# Substitutions in a nanobody directed at an ABC-type dipeptide transporter

Target, an ABC-type dipeptide transporter (possibly a single domain): MALLTLQDLHVSFHSPDRGCVEAVRGVSLQAQPGETLAVVGESGAGKSQLLHAVMGLLPRNARATGSVQFAGTQLLGQPAALLNRYRGSRIAMIFQDPMTSLNPLLTIGQQLTEVLTTHQHLKTPAARAKAIAMLEQVRINDASRRFDSYPHELSGGMRQRVMIAMALLCEPDLLIADEPTTALDVTVQSEIIALLQAIRRQREMAIVLITHDLPLAGGLCERIAVMQAGKVVEEGCVDTIFANPQHPYTQHLLSASRFAYACAPQQ

Starting nanobody (VHH): EVQLVESGGGLVQPGGSLRLSCVGSGRFTDQYMFGWYRQAPGQEPEFLARIVRRGVTNYADSVKGRFTISRDLAKSTVYLQMDYLKPEDTAVYYCNAFHFLTRENAWGQGTQVTVSS

The two are predicted to dock like this:
Amino acid sequence: MALLTLQDLHVSFHSPDRGCVEAVRGVSLQAQPGETLAVVGESGAGKSQLLHAVMGLLPRNARATGSVQFAGTQLLGQPAALLNRYRGSRIAMIFQDPMTSLNPLLTIGQQLTEVLTTHQHLKTPAARAKAIAMLEQVRINDASRRFDSYPHELSGGMRQRVMIAMALLCEPDLLIADEPTTALDVTVQSEIIALLQAIRRQREMAIVLITHDLPLAGGLCERIAVMQAGKVVEEGCVDTIFANPQHPYTQHLLSASRFAYACAPQQ
Amino acid sequence: EVQLVESGGGLVQPGGSLRLSCVGSGRFTDQYMFGWYRQAPGQEPEFLARIVRRGVTNYADSVKGRFTISRDLAKSTVYLQMDYLKPEDTAVYYCNAFHFLTRENAWGQGTQVTVSS
């Protein structure tokens, strides 16, 4: 059974100045439990609107039609009370900018323990111990010391790891990762991706990766959906798509990587 | 940083066969995509064959059915089996390794293949 099913999803926006803009134009996708699916494409392809429709985060001037099912339950068009049973528990998100999730005025430990005391009703000593253990799971060195750090005292990669730790506190069935490494240098990016792979194997958690970075999708994910102009133009096993892309847009995106491979060796 | 060394090139008669090897200095993992390219003097490099993680392959039309790419991750080696060679196959042959996560993009120095009587 699929964990997440999108069926004929349309998302449009209405503005007085520009009329109707169709951002998602009939997208159908599935993710199985424990599966990694990449949704790739250039900026403006509709990836963010697709995510916002799934999470019930579309603005009021947007309309969505079709179906978004999670574990057999329709999420599209549901009241916030129903959606909140899934958001932050069974479905978690991580974002490109960890400061979207982190309060700069609080230490890392204050923020993690607040989640635990509020949602799991742990007393402060138990919440501290569990928060430190979670920081260790996301491979933060010297977790006891970093527990007392503010976000600005951490590297970009460490802030990303803390955001992942916060998302994992709820033990989700699905993690949606929206451009999770785009702001990081290549070395740090590699470390975060390795961390996500390790967590997925340990927890049997599905990952939907939203990225414009096709090599990253190739390295992390089992399946790929290529989006252009609001539509999925090609979908399949990542290895098959990378070996022999069929759609001209997919060929174009991979050509930049192939062009780099095809550059004549110096001397 | 992986360094690549090609071997197995040489002179062969039309219709003959050669097997090229590409040995890496470091461990190959399933995070690498490997490829073979060739370049004749004054020409742009030509893609020949690619093998992606899990072993999925693709070939250029000019060599499909005659060339076979394979790999042995335990030996850190990639192969190109070339059958039914033609004079048009004369070129310097290069192997390439691209690591999806680190973006390492390594090329060998090349090995000459000459097909003539």
């Amino acid at each position: 059974m699929a964990l997440l099913t999108l069926q004929d999803l349309h998302v449009s926006f209405h503005s007085p100045d520009r009329g109707c803009v169709e951002a998602v134009r009939g997208v159908s996708l599935q993710a199985q439990p424990g599966e990694t699916l990449a949704v790739v494409g250039e900026s403006g392809a509709g990836k963010s609107q697709l995510l916002h429709a799934v999470m019930g985060l579309l603005p009021r001037n947007a309309r969505a039609t079709g179906s978004v099912q999670f574990a057999g339950t329709q999420l599209l068009g549901q009241p916030a009370a129903l959606l909140n049973r899934y958001r932050g528990s069974r479905i978690a998100m991580i974002f490109q900018d960890p400061m979207t999730s982190l309060n700069p005025l609080l230490t890392i430990g204050q923020q993690l323990t607040e989640v635990l005391t509020t949602h799991q009703h742990l007393k402060t000593p138990a919440a501290r111990a569990k928060a430190i253990a979670m920081l260790e799971q996301v491979r933060i060195n010297d977790a006891s010391r970093r527990f007392d750090s503010y976000p600005h005292e951490l590297s970009g990669g460490m802030r990303q790891r803390v955001m992942i730790a916060m998302a994992l506190l709820c033990e989700p069935d699905l993690l949606i990762a929206d451009e999770p490494t785009t702001a990081l240098d290549v070395t740090v990016q590699s470390e975060i991706i390795a961390l996500l792979q390790a967590i997925r194997r340990q927890r049997e958690m599905a990952i939907v990766l939203i990225t414009h970075d096709l090599p990253l999708a190739g390295g992390l994910c089992e399946r790929i959906a290529v989006m252009q102009a609001g539509k999925v133009v090609e979908e399949g096993c990542v290895d098959t798509i990378f070996a022999n892309p069929q759609h001209p847009y997919t060929q174009h995106l991979l050509s930049a990587s192939r062009f780099a491979y095809a550059c004549a060796p110096q001397q | 940083e992986v360094q690549l060394v090609e071997s197995g090139g040489g002179l062969v008669q039309p219709g003959g066969s050669l097997r090229l090897s590409c040995v890496g200095s470091g461990r190959f993992t399933d995070q690498y995509m490997f490829g073979w390219y060739r370049q004749a003097p004054g020409q742009e490099p030509e893609f020949l064959a690619r093998i992606v993680r899990r072993g999925v392959t693709n070939y250029a039309d000019s060599v499909k059915g005659r060339f076979t790419i394979s790999r042995d991750l335990a030996k850190s080696t990639v192969y190109l089996q070339m059958d039914y060679l033609k004079p048009e196959d004369t070129a310097v042959y290069y192997c390439n390794a691209f690591h999806f996560l680190t973006r390492e993009n390594a090329w060998g120095q090349g090995t000459q293949v000459t097909v003539s009587s």

The site on the target includes two helical segments, Pro215 to Gly219 and Val238 to Ala243, and a loop from Arg258 to Gln266. The nanobody's CDR3 covers the first segment and reaches the nearby Asp213 and Ile193. CDR2 lies mainly against the second segment, and framework residues meet the loop. Numbering is sequential along each chain and follows no antibody scheme.

All structures here are modeled, and every effect on binding is a prediction, not a measurement. Each design is made from, and compared with, the best design so far, called the template.

## Design 1: Phe100 to Leu

Changing Phe100 to Leu in CDR3 is computed to be unfavorable. In the template, the ring rests on target Pro215, Gly218, Gly219 and Phe242, spanning both helical segments. The variant cannot be placed reliably, so its contacts are unknown. Glycines leave a flat patch of backbone exposed, which an aromatic ring probably covers better than a smaller, branched side chain.

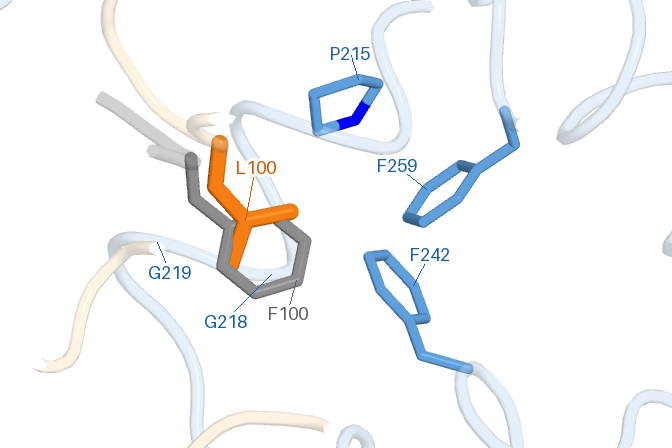
Phe100 to Leu near target Pro215, Gly218, Gly219 and Phe242, with the old side chain in gray, the new one in orange and target residues in blue. Dashes in these pictures mark polar contacts in a single prediction; the text goes by what most predictions agree on, which may be fewer bonds.

## Design 2: Phe98 to Met

With Phe98 changed to Met in CDR3, the design is far inferior by the score. Phe98 lies against target Pro215, whereas the Met variant has no dependable bound model. Aromatic rings stack well on proline, and a flexible methionine may be a poor replacement for that rigid face.

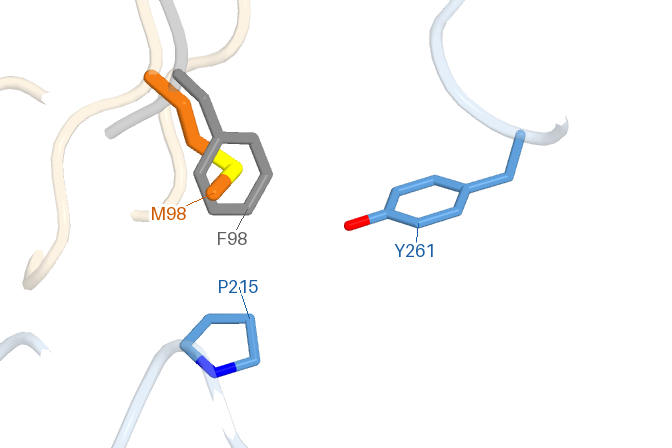
Phe98 to Met, with target Pro215 and Tyr261.

## Design 3: Asn105 to Ile

The CDR3 substitution Asn105 to Ile is computed to be about neutral, and the template stands. Asn only grazes target Ala260, and Ile only grazes target Arg258, so neither seems to contribute much. Elsewhere, binder Arg53 settles against target Gly219 while giving up its hydrogen bond to the Cys221 backbone and its salt bridge with Asp239, with no evident net effect.

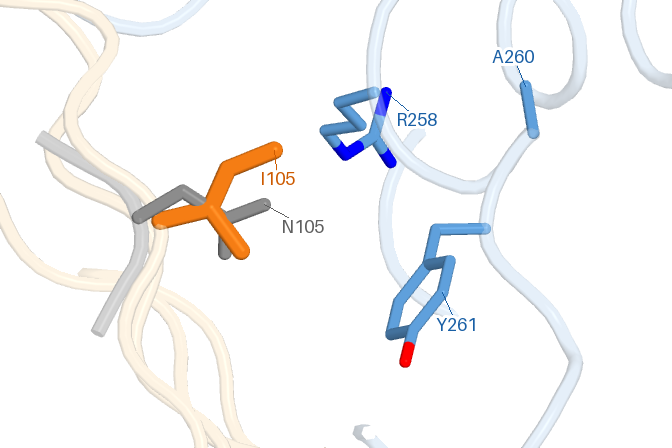
Asn105 to Ile, with target Arg258, Ala260 and Tyr261.

## Design 4: Arg53 to His and Phe100 to His

A design combining Arg53 to His in CDR2 with Phe100 to His in CDR3 is predicted to bind far more weakly. In the template, Arg53 donates hydrogen bonds to the backbone of target Gly218, Gly219 and Cys221 and pairs with Asp239, while Phe100 covers the adjoining surface. The variant's position on the target is uncertain. Histidine is shorter than arginine, usually uncharged, and more polar than phenylalanine, so either substitution or both could be responsible.

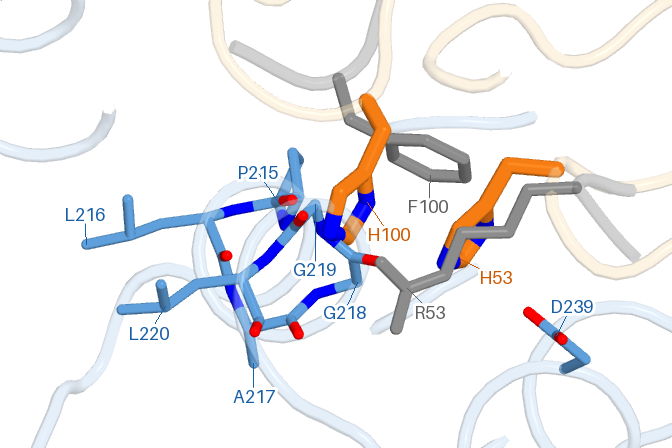
Arg53 to His and Phe100 to His, laid onto the template's pose, with target Pro215 through Leu220 and Asp239.

## Design 5: Met33 to Phe

Met33 to Phe, in CDR1, is inferior by the score. Met33 has no consistent contact with the target in this template, and the variant yields no trustworthy complex, so the contacts do not explain the result.

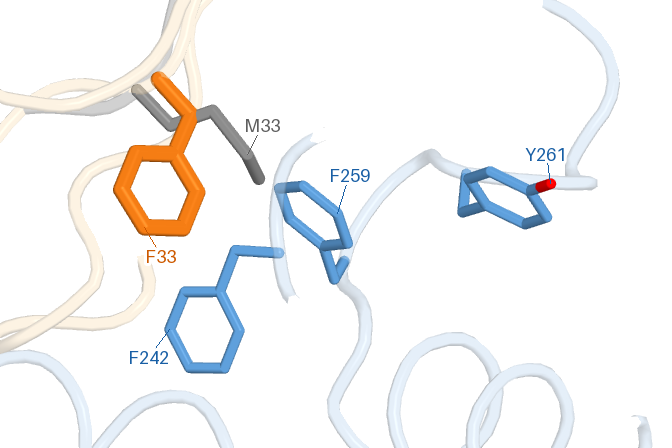
Met33 to Phe, with target Phe242, Phe259 and Tyr261.

## Design 6: Val52 to Lys

The change of Val52 to Lys in CDR2 is computed to be strongly unfavorable. Valine fits against target Asp239, Phe242 and Ala243, and no reliable arrangement emerges with lysine. Although Asp239 offers an opposite charge, a long, charged side chain probably cannot be accommodated in this close, largely nonpolar contact.

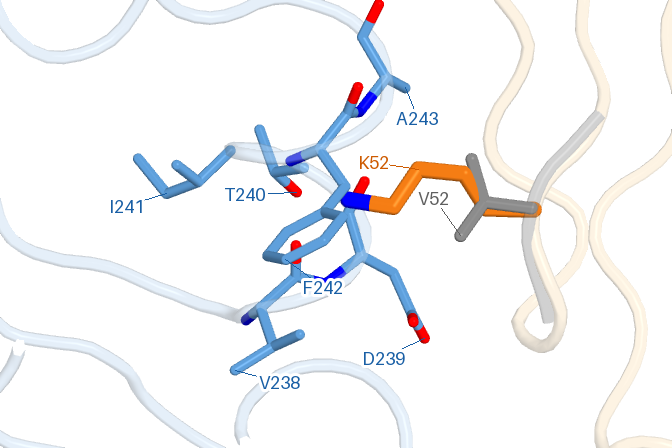
Val52 to Lys, laid onto the template's pose, with target Val238 through Ala243.

## Design 7: Arg50 to Val

With Arg50 changed to Val in CDR2, the nanobody is predicted to bind far more tightly, and this design becomes the template. Arg50 sits close to another positive charge, target Arg258. Valine removes that pairing and rests against target Ala243, so relief of repulsion and a new nonpolar contact are the likely causes.

The neighbors adjust: binder Val52 loses contact with target Phe242, and binder Arg53 trades its Asp239 salt bridge for packing against Gly219. Any cost of these shifts is evidently outweighed.

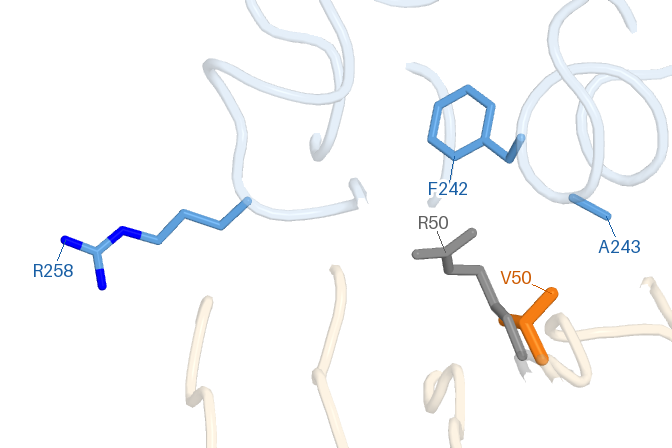
Arg50 to Val, with target Phe242, Ala243 and Arg258.

## Design 8: Phe100 to His

On its own, Phe100 to His in CDR3 is computed to be unfavorable. In the Val50 template, Phe100 touches target Pro215, Gly218, Gly219, Phe242 and Phe259. Histidine keeps the glycines and Phe242 and forms a hydrogen bond to the Pro215 backbone, but loses the packing against Pro215 and Phe259. In CDR2, Val52 and Val56 gain contact with target Phe242 and Ala243, respectively, while Arg54 loses a backbone hydrogen bond to target Asp239. Together with the Leu result, this suggests that position 100 needs to be both aromatic and nonpolar.

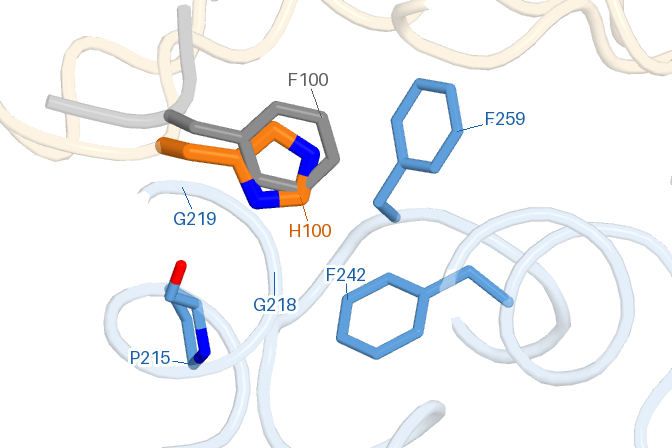
Phe100 to His, with target Pro215, Gly218, Gly219, Phe242 and Phe259.

## Design 9: Arg53 to Leu

The design carrying Arg53 to Leu in CDR2 is predicted to bind more weakly. Arginine makes a hydrogen bond to the backbone of target Gly218 and leans on Gly219. Leucine instead lies against Gly218 and Asp239, and binder Val52 regains target Phe242. Because this template already lacks the salt bridge from Arg53 to Asp239, the lost hydrogen bond is a plausible cause.

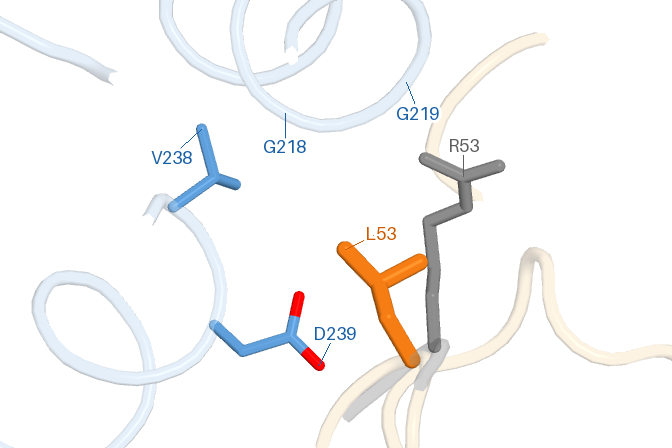
Arg53 to Leu, with target Gly218, Gly219, Val238 and Asp239.

## Design 10: Phe98 to Trp and Arg103 to Lys

Together, the CDR3 substitutions Phe98 to Trp and Arg103 to Lys are inferior by the score. Trp98 keeps the contacts with target Pro215 and Phe259 and adds Arg258. Lys103 preserves the salt bridge with target Asp213 but loses arginine's contact with Pro215. Binder Val52 again picks up target Phe242. The bulkier ring or the lost packing could carry the cost, and this design cannot separate them.

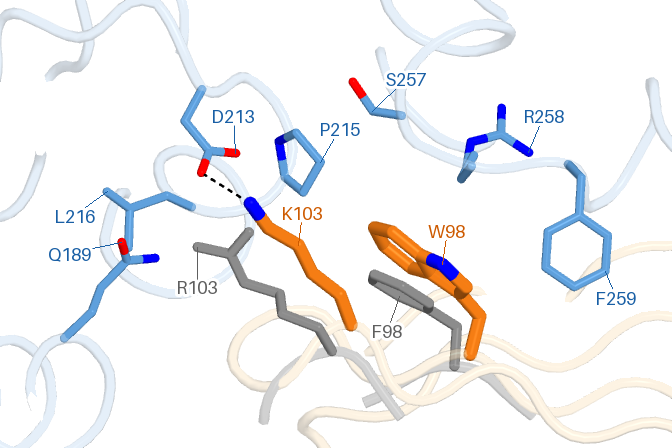
Phe98 to Trp and Arg103 to Lys, with target Asp213, Pro215, Arg258 and Phe259.

## Design 11: Gly55 to Ser

Changing Gly55 to Ser in CDR2 is computed to be favorable, and the substitution is carried forward. Neither residue touches the target consistently, so the effect is probably indirect, perhaps through a less flexible loop. Binder Arg53 shifts from target Gly219 to Asp239 and recovers its salt bridge there, while binder Arg54 loses its packing and backbone hydrogen bond with that aspartate. Binder Met33 also gains contact with target Phe242.

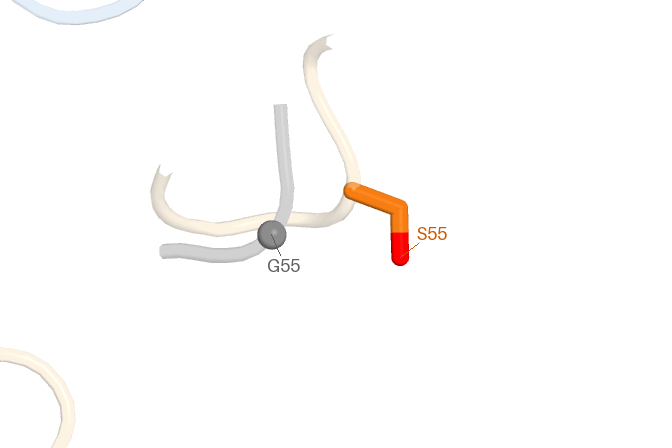
Gly55 to Ser, with no target residue near enough to be drawn.

## Design 12: Val56 to Ile and Asn105 to Asp

Pairing Val56 to Ile in CDR2 with Asn105 to Asp in CDR3 is superior by the score, and both enter the template. Ile56 rests on target Asp239, as valine does. Asp105 turns a glancing contact with target Arg258 into a salt bridge. Meanwhile, binder Val52 regains target Phe242, and binder Arg54 loses its salt bridge with Asp239.

The new charge pair is an attractive explanation, consistent with the neutral result for Ile105 and the gain on replacing Arg50. Neither substitution is tested alone, however, so the credit cannot be assigned.

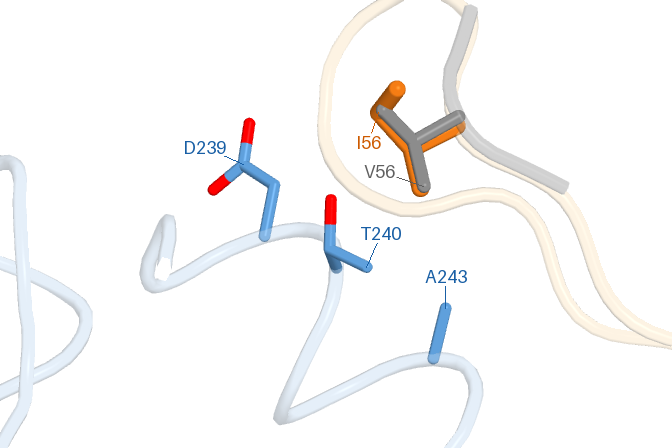
Val56 to Ile, with target Asp239, Thr240 and Ala243.

## Design 13: Arg103 to Lys

Arg103 to Lys alone, in CDR3, leaves predicted binding about unchanged, and the template keeps arginine. Lysine loses a hydrogen bond to target Gln189 but retains the Asp213 salt bridge and the Pro215 contact, which appear to matter more. This casts suspicion on Trp98 in design 10, although the template differs and Lys103 loses its Pro215 contact there.

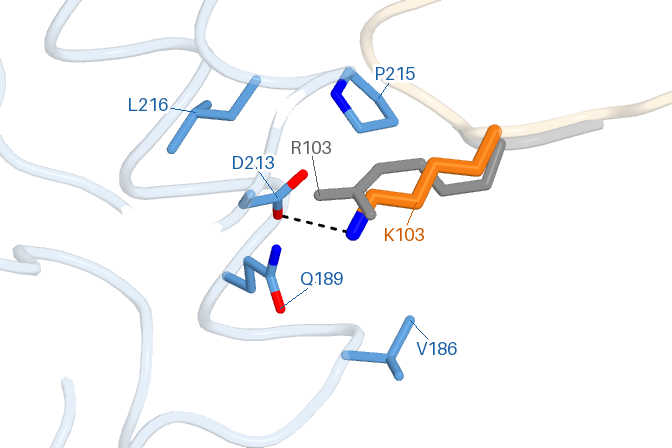
Arg103 to Lys, with target Gln189, Asp213 and Pro215.

## Design 14: Arg53 to Tyr

In CDR2, Arg53 to Tyr is computed to be strongly unfavorable. In this template, arginine donates a hydrogen bond to the backbone of target Gly218 and lies along Asp239, forming a salt bridge. The variant cannot be positioned with confidence. A rigid, neutral ring presumably cannot reproduce arginine's combination of reach, charge and hydrogen bonding.

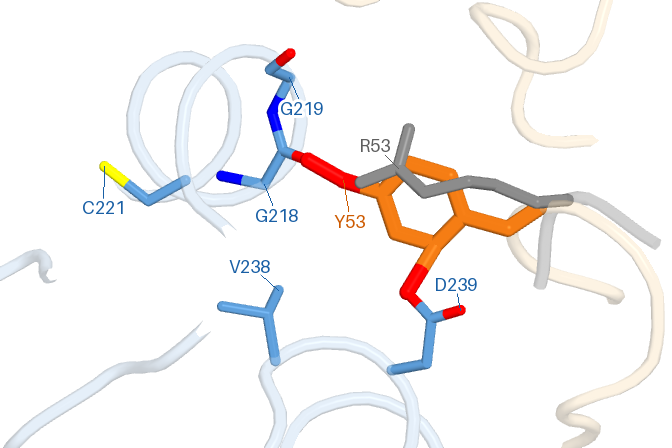
Arg53 to Tyr, with target Gly218, Gly219, Cys221 and Asp239.

## The resulting nanobody and the target's preferences

The best overall is design 12, which carries Arg50 to Val, Gly55 to Ser, Val56 to Ile and Asn105 to Asp. It is far superior to the starting nanobody by the score, and its interface is predicted with confidence.

Final sequence: EVQLVESGGGLVQPGGSLRLSCVGSGRFTDQYMFGWYRQAPGQEPEFLAVIVRRSITNYADSVKGRFTISRDLAKSTVYLQMDYLKPEDTAVYYCNAFHFLTREDAWGQGTQVTVSS

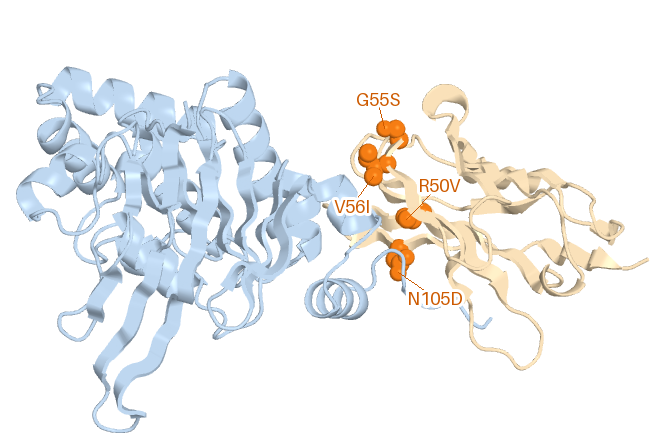
The whole final complex, with the target in pale blue, the binder in pale orange and the side chains that differ from the start as orange spheres.

The predictions favor a nonpolar aromatic center, with binder Phe98 and Phe100 sharing target Pro215 and Phe259, and Phe100 extending over Gly218, Gly219 and Phe242. Against target Ala243, they favor compact, uncharged side chains such as valine at binder positions 50 and 52. Serine at binder position 55 is preferred to glycine despite having no steady contact, while Ile56 is supported only in combination with Asp105.

Around this center, the predictions favor complementary charges. Binder Arg53 reaches both the Gly218 backbone and Asp239 of the target, and either Arg or Lys at binder position 103 pairs with target Asp213. Target Arg258 appears to prefer neutral or acidic neighbors.

The predictions argue against positive charge at binder positions 50 and 52, Leu or Tyr at 53, Phe at 33, Met at 98, and Leu or His at 100.